# Nanobody variants against a bacterial nucleotidyltransferase domain-containing protein

Target, a nucleotidyltransferase domain-containing protein from Bacteria: MMITQKQIEEIIDRISSHFKPSKIILFGSYGEGVPTPDSDLDLLVVVKDSDQPRYKRAREIRKLLWGIIDIPKDILVYTQEEIGEWKGVKEAFITSVLEKGKIVYEN

Starting nanobody, numbered sequentially rather than by an antibody scheme: QLQLVESGGGLVQAGGSMRLSCAASGFYIILSMGWHRQAPGKQRELVAKIRFGGTEYDDSVKGRFTISRDNTKNTVYLQMNSLKVEDTAVYYCAAEELKPGGNELYWGQGTQVTVSS

Computed backbone of the complex, before any changes:
């Protein structure tokens, strides 16, 4: 089952209402514009800063998205500083997400 | 069939107001919608864009133009106030769709806005 316009809007609304991110980026097959009914939903959320490690940030977002869609999700939550630390590293996974992903929210 | 249908253009006196509309149909997921304009002898330039999280405006229209989106999410509007002769241009609706190969824009046919003194 493929994500709909209404579902992505609700996902963005929930994340933005609770976290006030600077960006939300769709990556993976959805971000590359080639999703299938079996595709995961892959999201990078960029926040200004955080006092928590990345896994706790991702866990909180997974809680926010519970019940919207019934597909596997891969959630990354980086601060702007963390993004800057990796921006010049061509082979880093996060660099690939930034290059191939699609911005679906930007404040 | 993907379509962007603009309406609302025409002739208006300087200092006046006008509202443009753009209805989108046939798109899967729209990432952003916006308005560009092309004045005679100039390149097409961004006027306003709306996406989740906010809006973006060209500096020359800030405070005078407002972009908004219908609750159905497939129609955008450009409210143009305090119009100036230099706002005269063909105004094009644009939409960015989630698709392979990057950030190409889909374009409407354009609607003429003429501001007379």
């Amino acid at each position: 089952m493929m994500i709909t316009q209404k579902q992505i809007e609700e996902i963005i609304d929930r994340i933005s209402s609770h976290f006030k991110p600077s960006k939300i980026i769709l990556f993976g097959s959805y971000g590359e514009g080639v999703p299938t009914p079996d595709s995961d939903l892959d999201l990078l959320v960029v926040v200004k800063d955080s006092d928590q490690p990345r896994y706790k940030r991702a866990r909180e977002i997974r809680k926010l998205l519970w019940g919207i869609i019934d597909i596997p999700k891969d959630i990354l939550v980086y601060t702007q500083e963390e993004i800057g630390e990796w921006k010049g590293v061509k082979e880093a996974f996060i660099t690939s997400v930034l290059e191939k992903g699609k911005i679906v929210y930007e404040n | 069939q993907l379509q962007l249908v603009e309406s609302g253009g025409g002739l208006v006196q300087a200092g006046g107001s006008m509202r443009l509309s753009c209805a989108a149909s046939g798109f899967y997921i729209i990432l952003s919608m916006g308005w560009h304009r092309q004045a005679p002898g100039k390149q097409r330039e961004l006027v306003a864009k709306i996406r989740f999280g906010g809006t973006e405006y060209d500096d020359s229209v800030k405070g005078r133009f407002t972009i908004s989106r219908d609750n159905t999410k497939n129609t955008v509007y450009l409210q143009m106030n305090s119009l100036k002769v230099e706002d005269t241009a063909v105004y094009y609706c644009a939409a960015e769709e989630l698709k392979p190969g990057g950030n190409e824009l889909y374009w409407g046919q354009g609607t003429q806005v003429t501001v007379s003194s």

All structures here were predicted, and every effect reflects a computed assessment of the interface rather than a measurement.

## 1. Y28K

With the starting design as the baseline, Y28K ranked far worse. Y28, in the binder's CDR1, had rested against target M2 and hydrogen bonded to the backbone of target I3. With lysine there, the nanobody could not be placed reliably on the target. Lysine can donate a hydrogen bond, but its flexible, charged chain was probably a poor substitute for a flat ring that holds its donor in position.

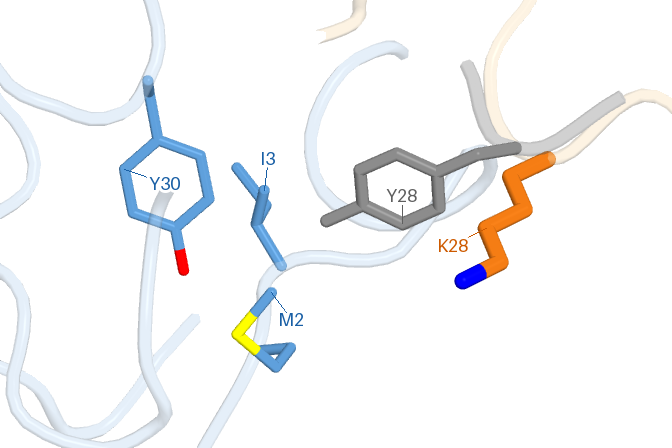
Y28K near target M2, I3 and Y30, with the old side chain in gray, the new one in orange and target residues in blue. The close-ups each come from a single predicted structure, whose polar contacts are dashed; only those that persist from model to model count as bonds in the text.

## 2. Y28S

Y28S was computed to be strongly unfavorable, and the baseline stayed as it was. The prediction gave no dependable binding arrangement from which to read new contacts. Serine keeps a hydroxyl but carries it close to the main chain, so it presumably could neither reach the target's I3 backbone nor cover M2 as tyrosine had.

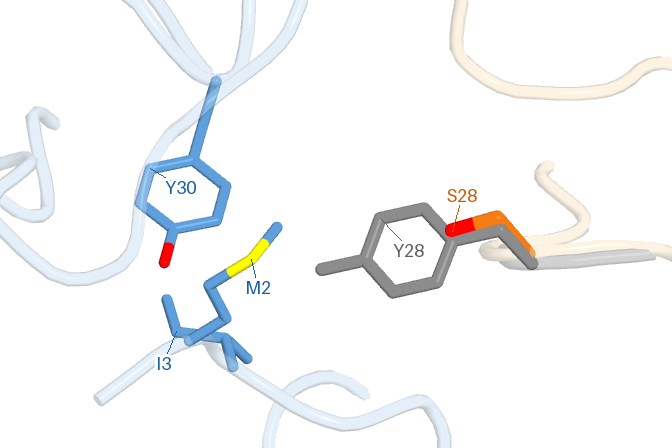
Y28S beside target M2, I3 and Y30.

## 3. F52Y+P100V

The pair F52Y+P100V ranked better and became the baseline. In CDR2, F52 had packed against target E9, I12 and Y105, with a main-chain hydrogen bond to the backbone of target E106. Tyrosine preserved all of this and added a hydrogen bond to E9, a sensible fit for a patch that mixes nonpolar surface with a carboxylate.

In CDR3, P100 had lain against target G33, which valine only grazed. The new hydrogen bond is a plausible source of the gain, but the changes came together and neither can be credited alone.

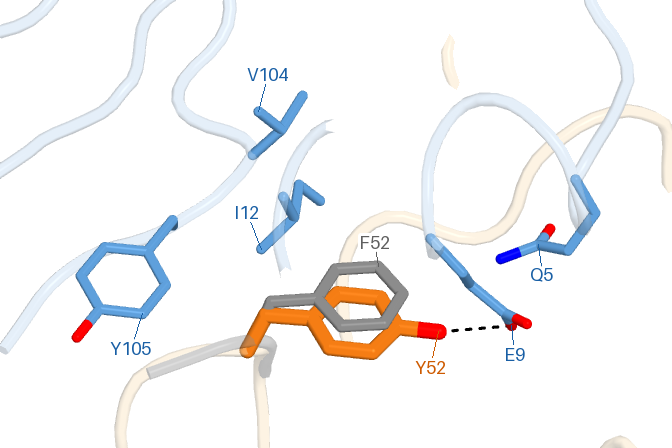
F52Y among target Q5, E9, I12, V104 and Y105.

## 4. Y28L+R51L

Against the new baseline, Y28L+R51L ranked far worse and was dropped. Binder Y28 had packed against target M2 and I3 and bonded to the I3 backbone, while R51 in CDR2 had hydrogen bonded to the backbone of target I103. The variant had no trustworthy docked structure. Leucine side chains cannot form either bond, which may explain the result, although the share of each change is unknown.

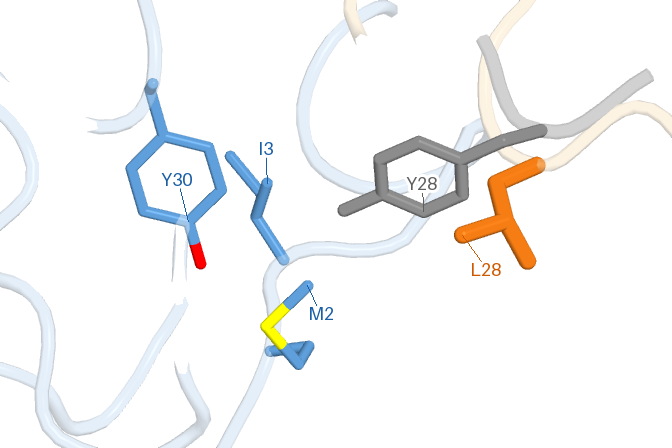
Y28L with target M2, I3 and Y30.

## 5. Y28F+R51Q

Y28F+R51Q was computed to be unfavorable and was not kept. Phenylalanine still leaned on target M2 but, lacking the hydroxyl, lost the bond to the I3 backbone. Binder Q51 gave up arginine's bond to target I103 and only brushed E106. Elsewhere, framework residue K73 gained contact with target E9.

The penalty was smaller than for the double leucine variant. That would fit a benefit from keeping a ring at position 28, but the two variants also differed at position 51.

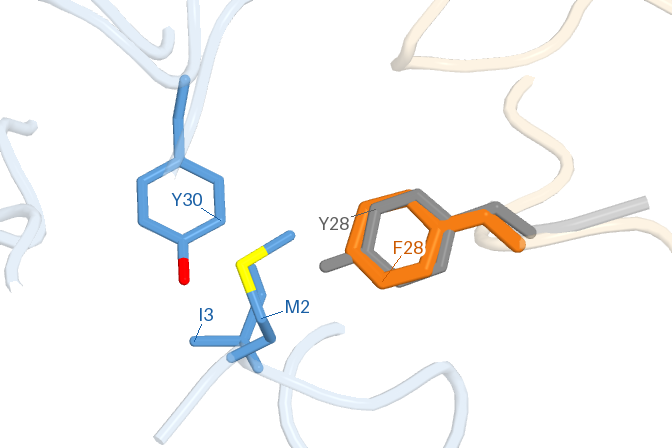
Y28F alongside target M2, I3 and Y30.

## 6. I29Q

Changing CDR1 by I29Q gave a variant that ranked far worse. The baseline isoleucine had nestled against target I3, T4, Q5 and I8, where the N-terminal loop runs into a helix. With glutamine, the model did not settle on a credible complex. This patch likely favors a branched hydrocarbon, since burying an amide costs hydration that must be repaid by well-placed hydrogen bonds.

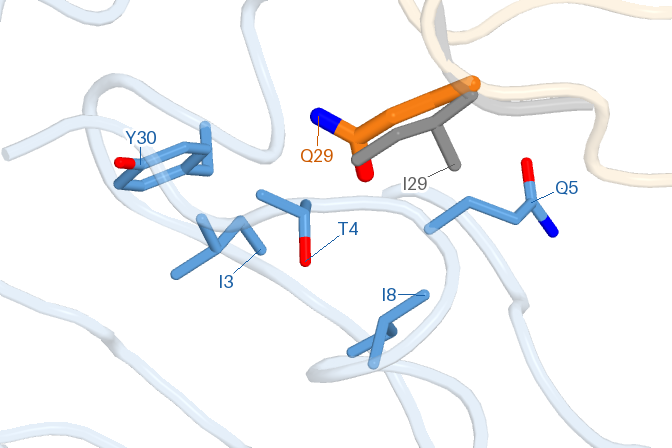
I29Q, with the variant laid onto the earlier design's pose, near target I3, T4, Q5, I8 and Y30.

## 7. L31E

L31E was computed to be highly unfavorable and was discarded. L31 in CDR1 had packed against target K102, and the glutamate variant could not be positioned with any confidence. An acid next to a lysine might suggest a salt bridge, but much of a lysine side chain is hydrocarbon. Leucine may have been using that nonpolar stretch, which a carboxylate would suit poorly.

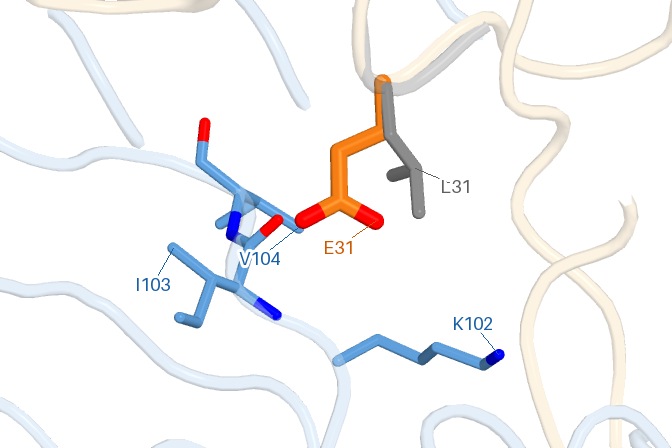
L31E, with the variant superimposed on the earlier design's pose, beside target K102, I103 and V104.

## 8. Y28D

The Y28D variant ranked far worse than the baseline. Aspartate lost the packing against target M2 and I3 and the bond to the I3 backbone, leaving a marginal contact with target Q5. Neighboring binder I29 also came away from target I8. A new backbone hydrogen bond from binder E97 to target K102 did not compensate. The short, charged side chain seems to have unsettled CDR1 beyond its own position.

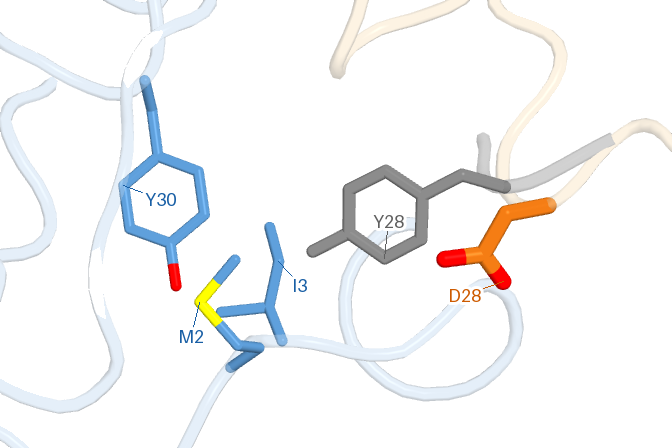
Y28D next to target M2, I3 and Y30.

## 9. N103D

N103D was computed to be favorable and joined F52Y+P100V in the baseline. This CDR3 residue made no consistent contact with the target as either asparagine or aspartate, so the contacts do not explain the gain. A longer-range attraction to target K102 or a shift in the loop's preferred shape is conceivable, but both are conjecture.

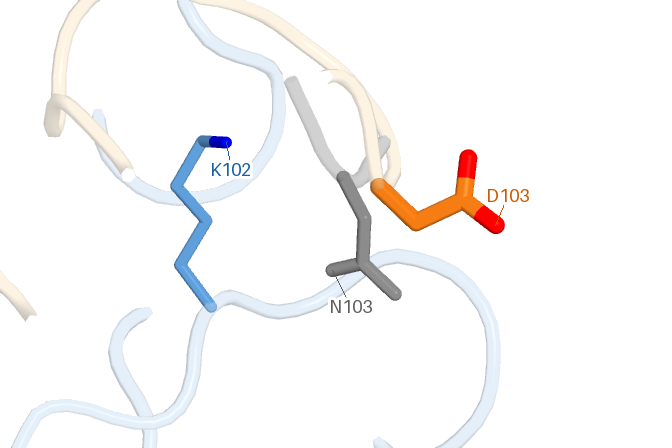
Binder change N103D with target K102.

## 10. G101I

G101I ranked better and was carried forward. The CDR3 glycine had only skimmed target E32, G33 and K102, whereas isoleucine packed against V34 in a target loop. Elsewhere, binder G54 gained a main-chain hydrogen bond with the backbone of target E106, binder K99 came to rest on target M2, and binder L31 lost its contact with target V104.

Setting a branched nonpolar side chain against a valine is a reasonable explanation, though the wider adjustment of the interface may also have contributed.

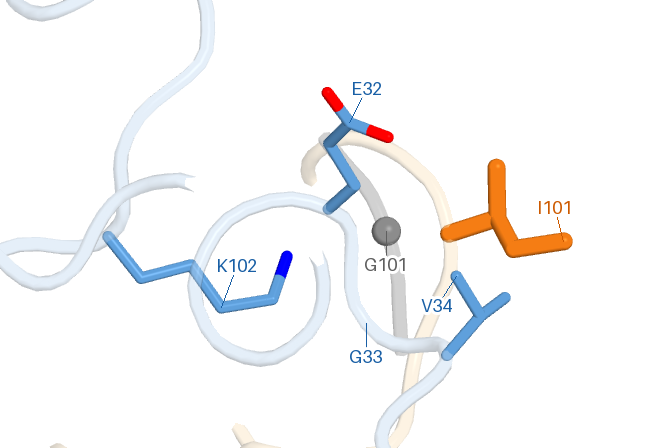
Binder change G101I near target E32, G33, V34 and K102.

## 11. L98W

Compared with the updated baseline, L98W ranked far worse. L98 in CDR3 had sat against target L26, on a strand, and Y30, on a helix. No reliable complex emerged with tryptophan. Both residues are hydrophobic, so size and shape were the likelier problem: a broad, rigid indole may not fit the space that leucine occupied.

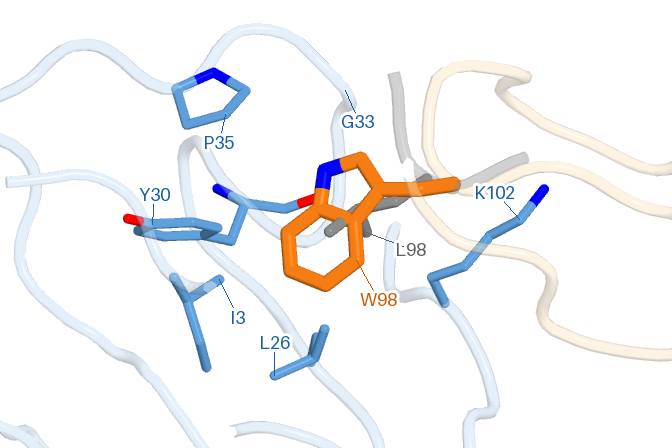
L98W among target I3, L26, Y30, G33, P35 and K102.

## 12. G53D

The CDR2 change G53D was computed to be strongly unfavorable. Glycine had made only glancing contact with target Y105, E106 and N107, and aspartate retained just a light touch on Y105. The larger effect was on binder Y52, which lost its hydrogen bonds to target Q5 and E9 and its backbone pairing with E106. It instead packed against and bonded to target D13, while binder R51 picked up contact with target V104.

Glycine's small size or backbone freedom probably let CDR2 lie close to the target strand. A residue with little contact of its own can still matter to its neighbors.

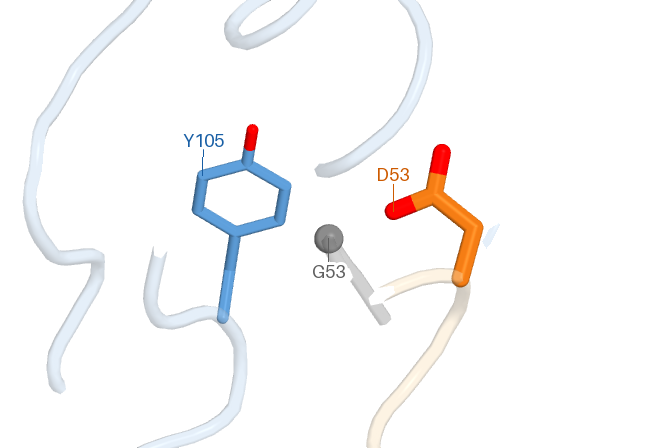
G53D, with the old binder laid onto the new pose, beside target Y105.

## 13. Y28H

Y28H ranked worse, so tyrosine stayed. Histidine reproduced both the packing against target M2 and the hydrogen bond to the I3 backbone, but binder I29 lost contact with target I8. An aromatic ring with a donor appears to be a partial substitute here. Because histidine is shorter, keeping the bond may have pulled CDR1 into a less suitable position.

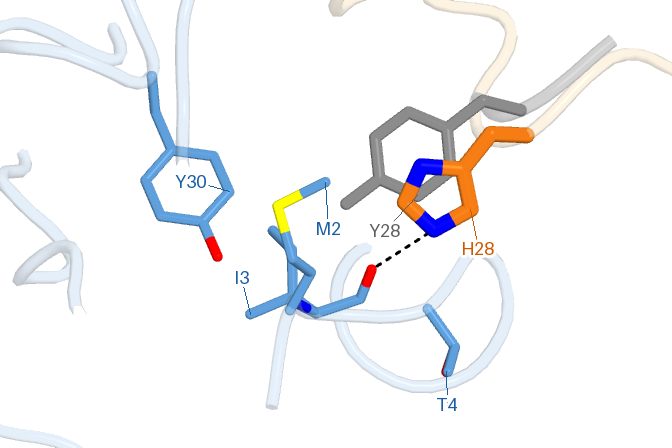
Y28H near target M2, I3, T4 and Y30.

## 14. Y28R

For Y28R, the computed effect was very unfavorable. Arginine kept the hydrogen bond to the target's I3 backbone but not the packing against M2. Binder K99 also lost M2, and binder I29 separated from target I8. Set beside the milder histidine result, this suggests that a donor alone was insufficient and that a ring lying against M2 was an important part of the fit.

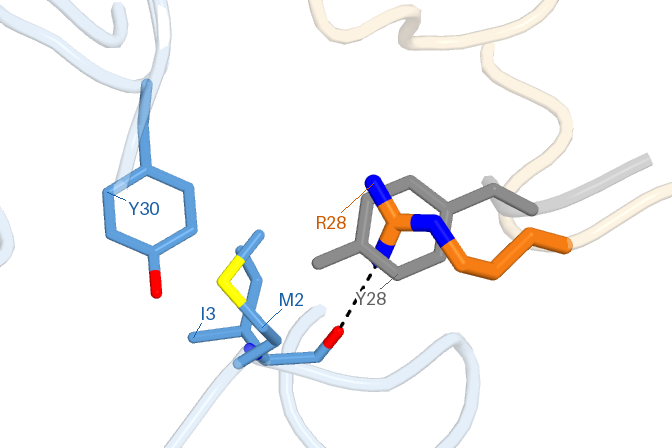
Y28R with target M2, I3 and Y30.

## 15. L98S

L98S ranked far worse and left the baseline unchanged. Where leucine had packed against target L26 and Y30, serine offered only a small polar group, and the nanobody's placement became uncertain. Since tryptophan had also fared badly, the site appears to need a nonpolar side chain of about leucine's size.

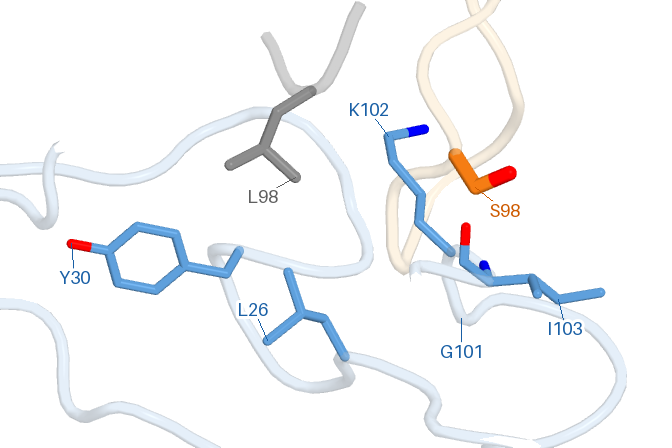
L98S, with the variant overlaid on the earlier design's pose, near target L26, Y30, G101, K102 and I103.

## 16. I29H+Y52R

Together, I29H+Y52R were computed to be highly unfavorable. Binder I29 had covered target I3, T4, Q5 and I8. Binder Y52 had hydrogen bonded to target Q5 and E9, packed against E9, I12 and Y105, and paired with the E106 backbone. The variant yielded no convincing binding geometry.

Arginine could in principle pair with E9, but it may not replace the ring's packing, and histidine brought polarity to a position where glutamine had already ranked poorly. Either change, or both, could have been responsible.

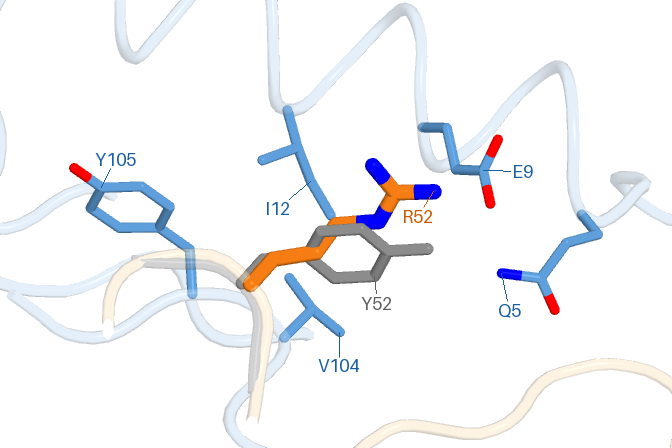
Y52R, with the variant placed on the earlier design's pose, among target Q5, E9, I12, V104 and Y105.

## 17. Y28V

Y28V ranked far worse and was not adopted. Valine lost both the packing against target M2 and the bond to the I3 backbone, making only faint contact with target Q5. Binder I29 again lost target I8. Hydrophobicity alone was apparently not enough at a position that seems to call for reach, a ring and a donor.

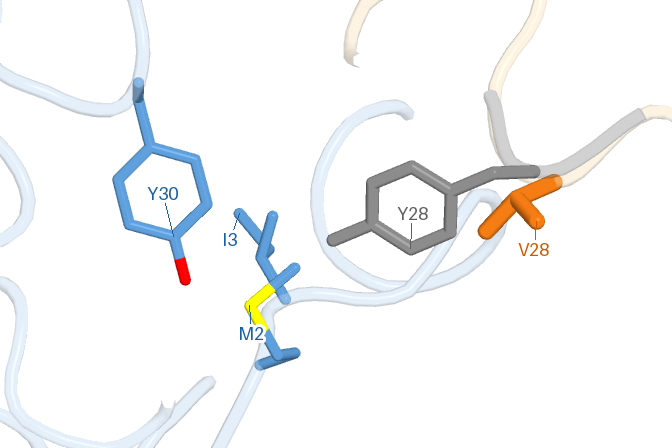
Y28V beside target M2, I3 and Y30.

## The best design and what the target favors

The best design was variant 10, carrying F52Y+P100V+G101I+N103D. It ranked far better than the starting nanobody, and its interface was predicted with confidence.

Final sequence: QLQLVESGGGLVQAGGSMRLSCAASGFYIILSMGWHRQAPGKQRELVAKIRYGGTEYDDSVKGRFTISRDNTKNTVYLQMNSLKVEDTAVYYCAAEELKVIGDELYWGQGTQVTVSS

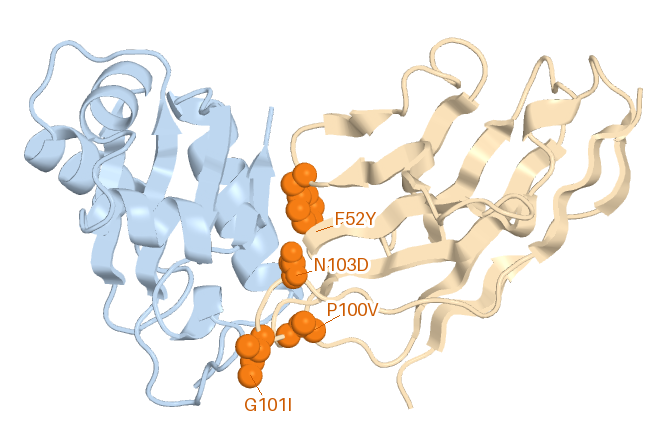
The whole final complex, with the target in pale blue, the binder in pale orange and the side chains that differ from the start as orange spheres.

In CDR1, the predictions favored tyrosine at position 28, whose ring covered target M2 while it hydrogen bonded to the I3 backbone. Every variant that replaced it ranked worse, with smaller losses for those that kept an aromatic ring. Nonpolar I29 suited the target patch formed by I3, T4, Q5 and I8, and L31 suited target K102. The backbone of binder I30 added a bond to target Q5.

In CDR2, the preferred design had R51 bonding to the target's I103 backbone and forming a salt bridge with E106, although R51 was never changed alone. Binder Y52 combined aromatic packing against target E9, I12 and Y105 with hydrogen bonds to Q5 and E9. Glycine at 53 probably allowed the backbones of Y52 and G54 to pair with target E106.

In CDR3, the predictions favored medium-sized aliphatic side chains, with L98 against target L26 and Y30 and I101 against target V34. Binder K99 lay against target M2 and P35, and the backbones of binder V100 and G102 bonded to target K102. Aspartate was preferred to asparagine at binder position 103, for reasons the contacts did not reveal.

For better predicted binding, the changes to avoid were non-aromatic residues at 28, polar or charged replacements at 29 and 31, aspartate at 53, and a much larger or a small polar side chain at 98.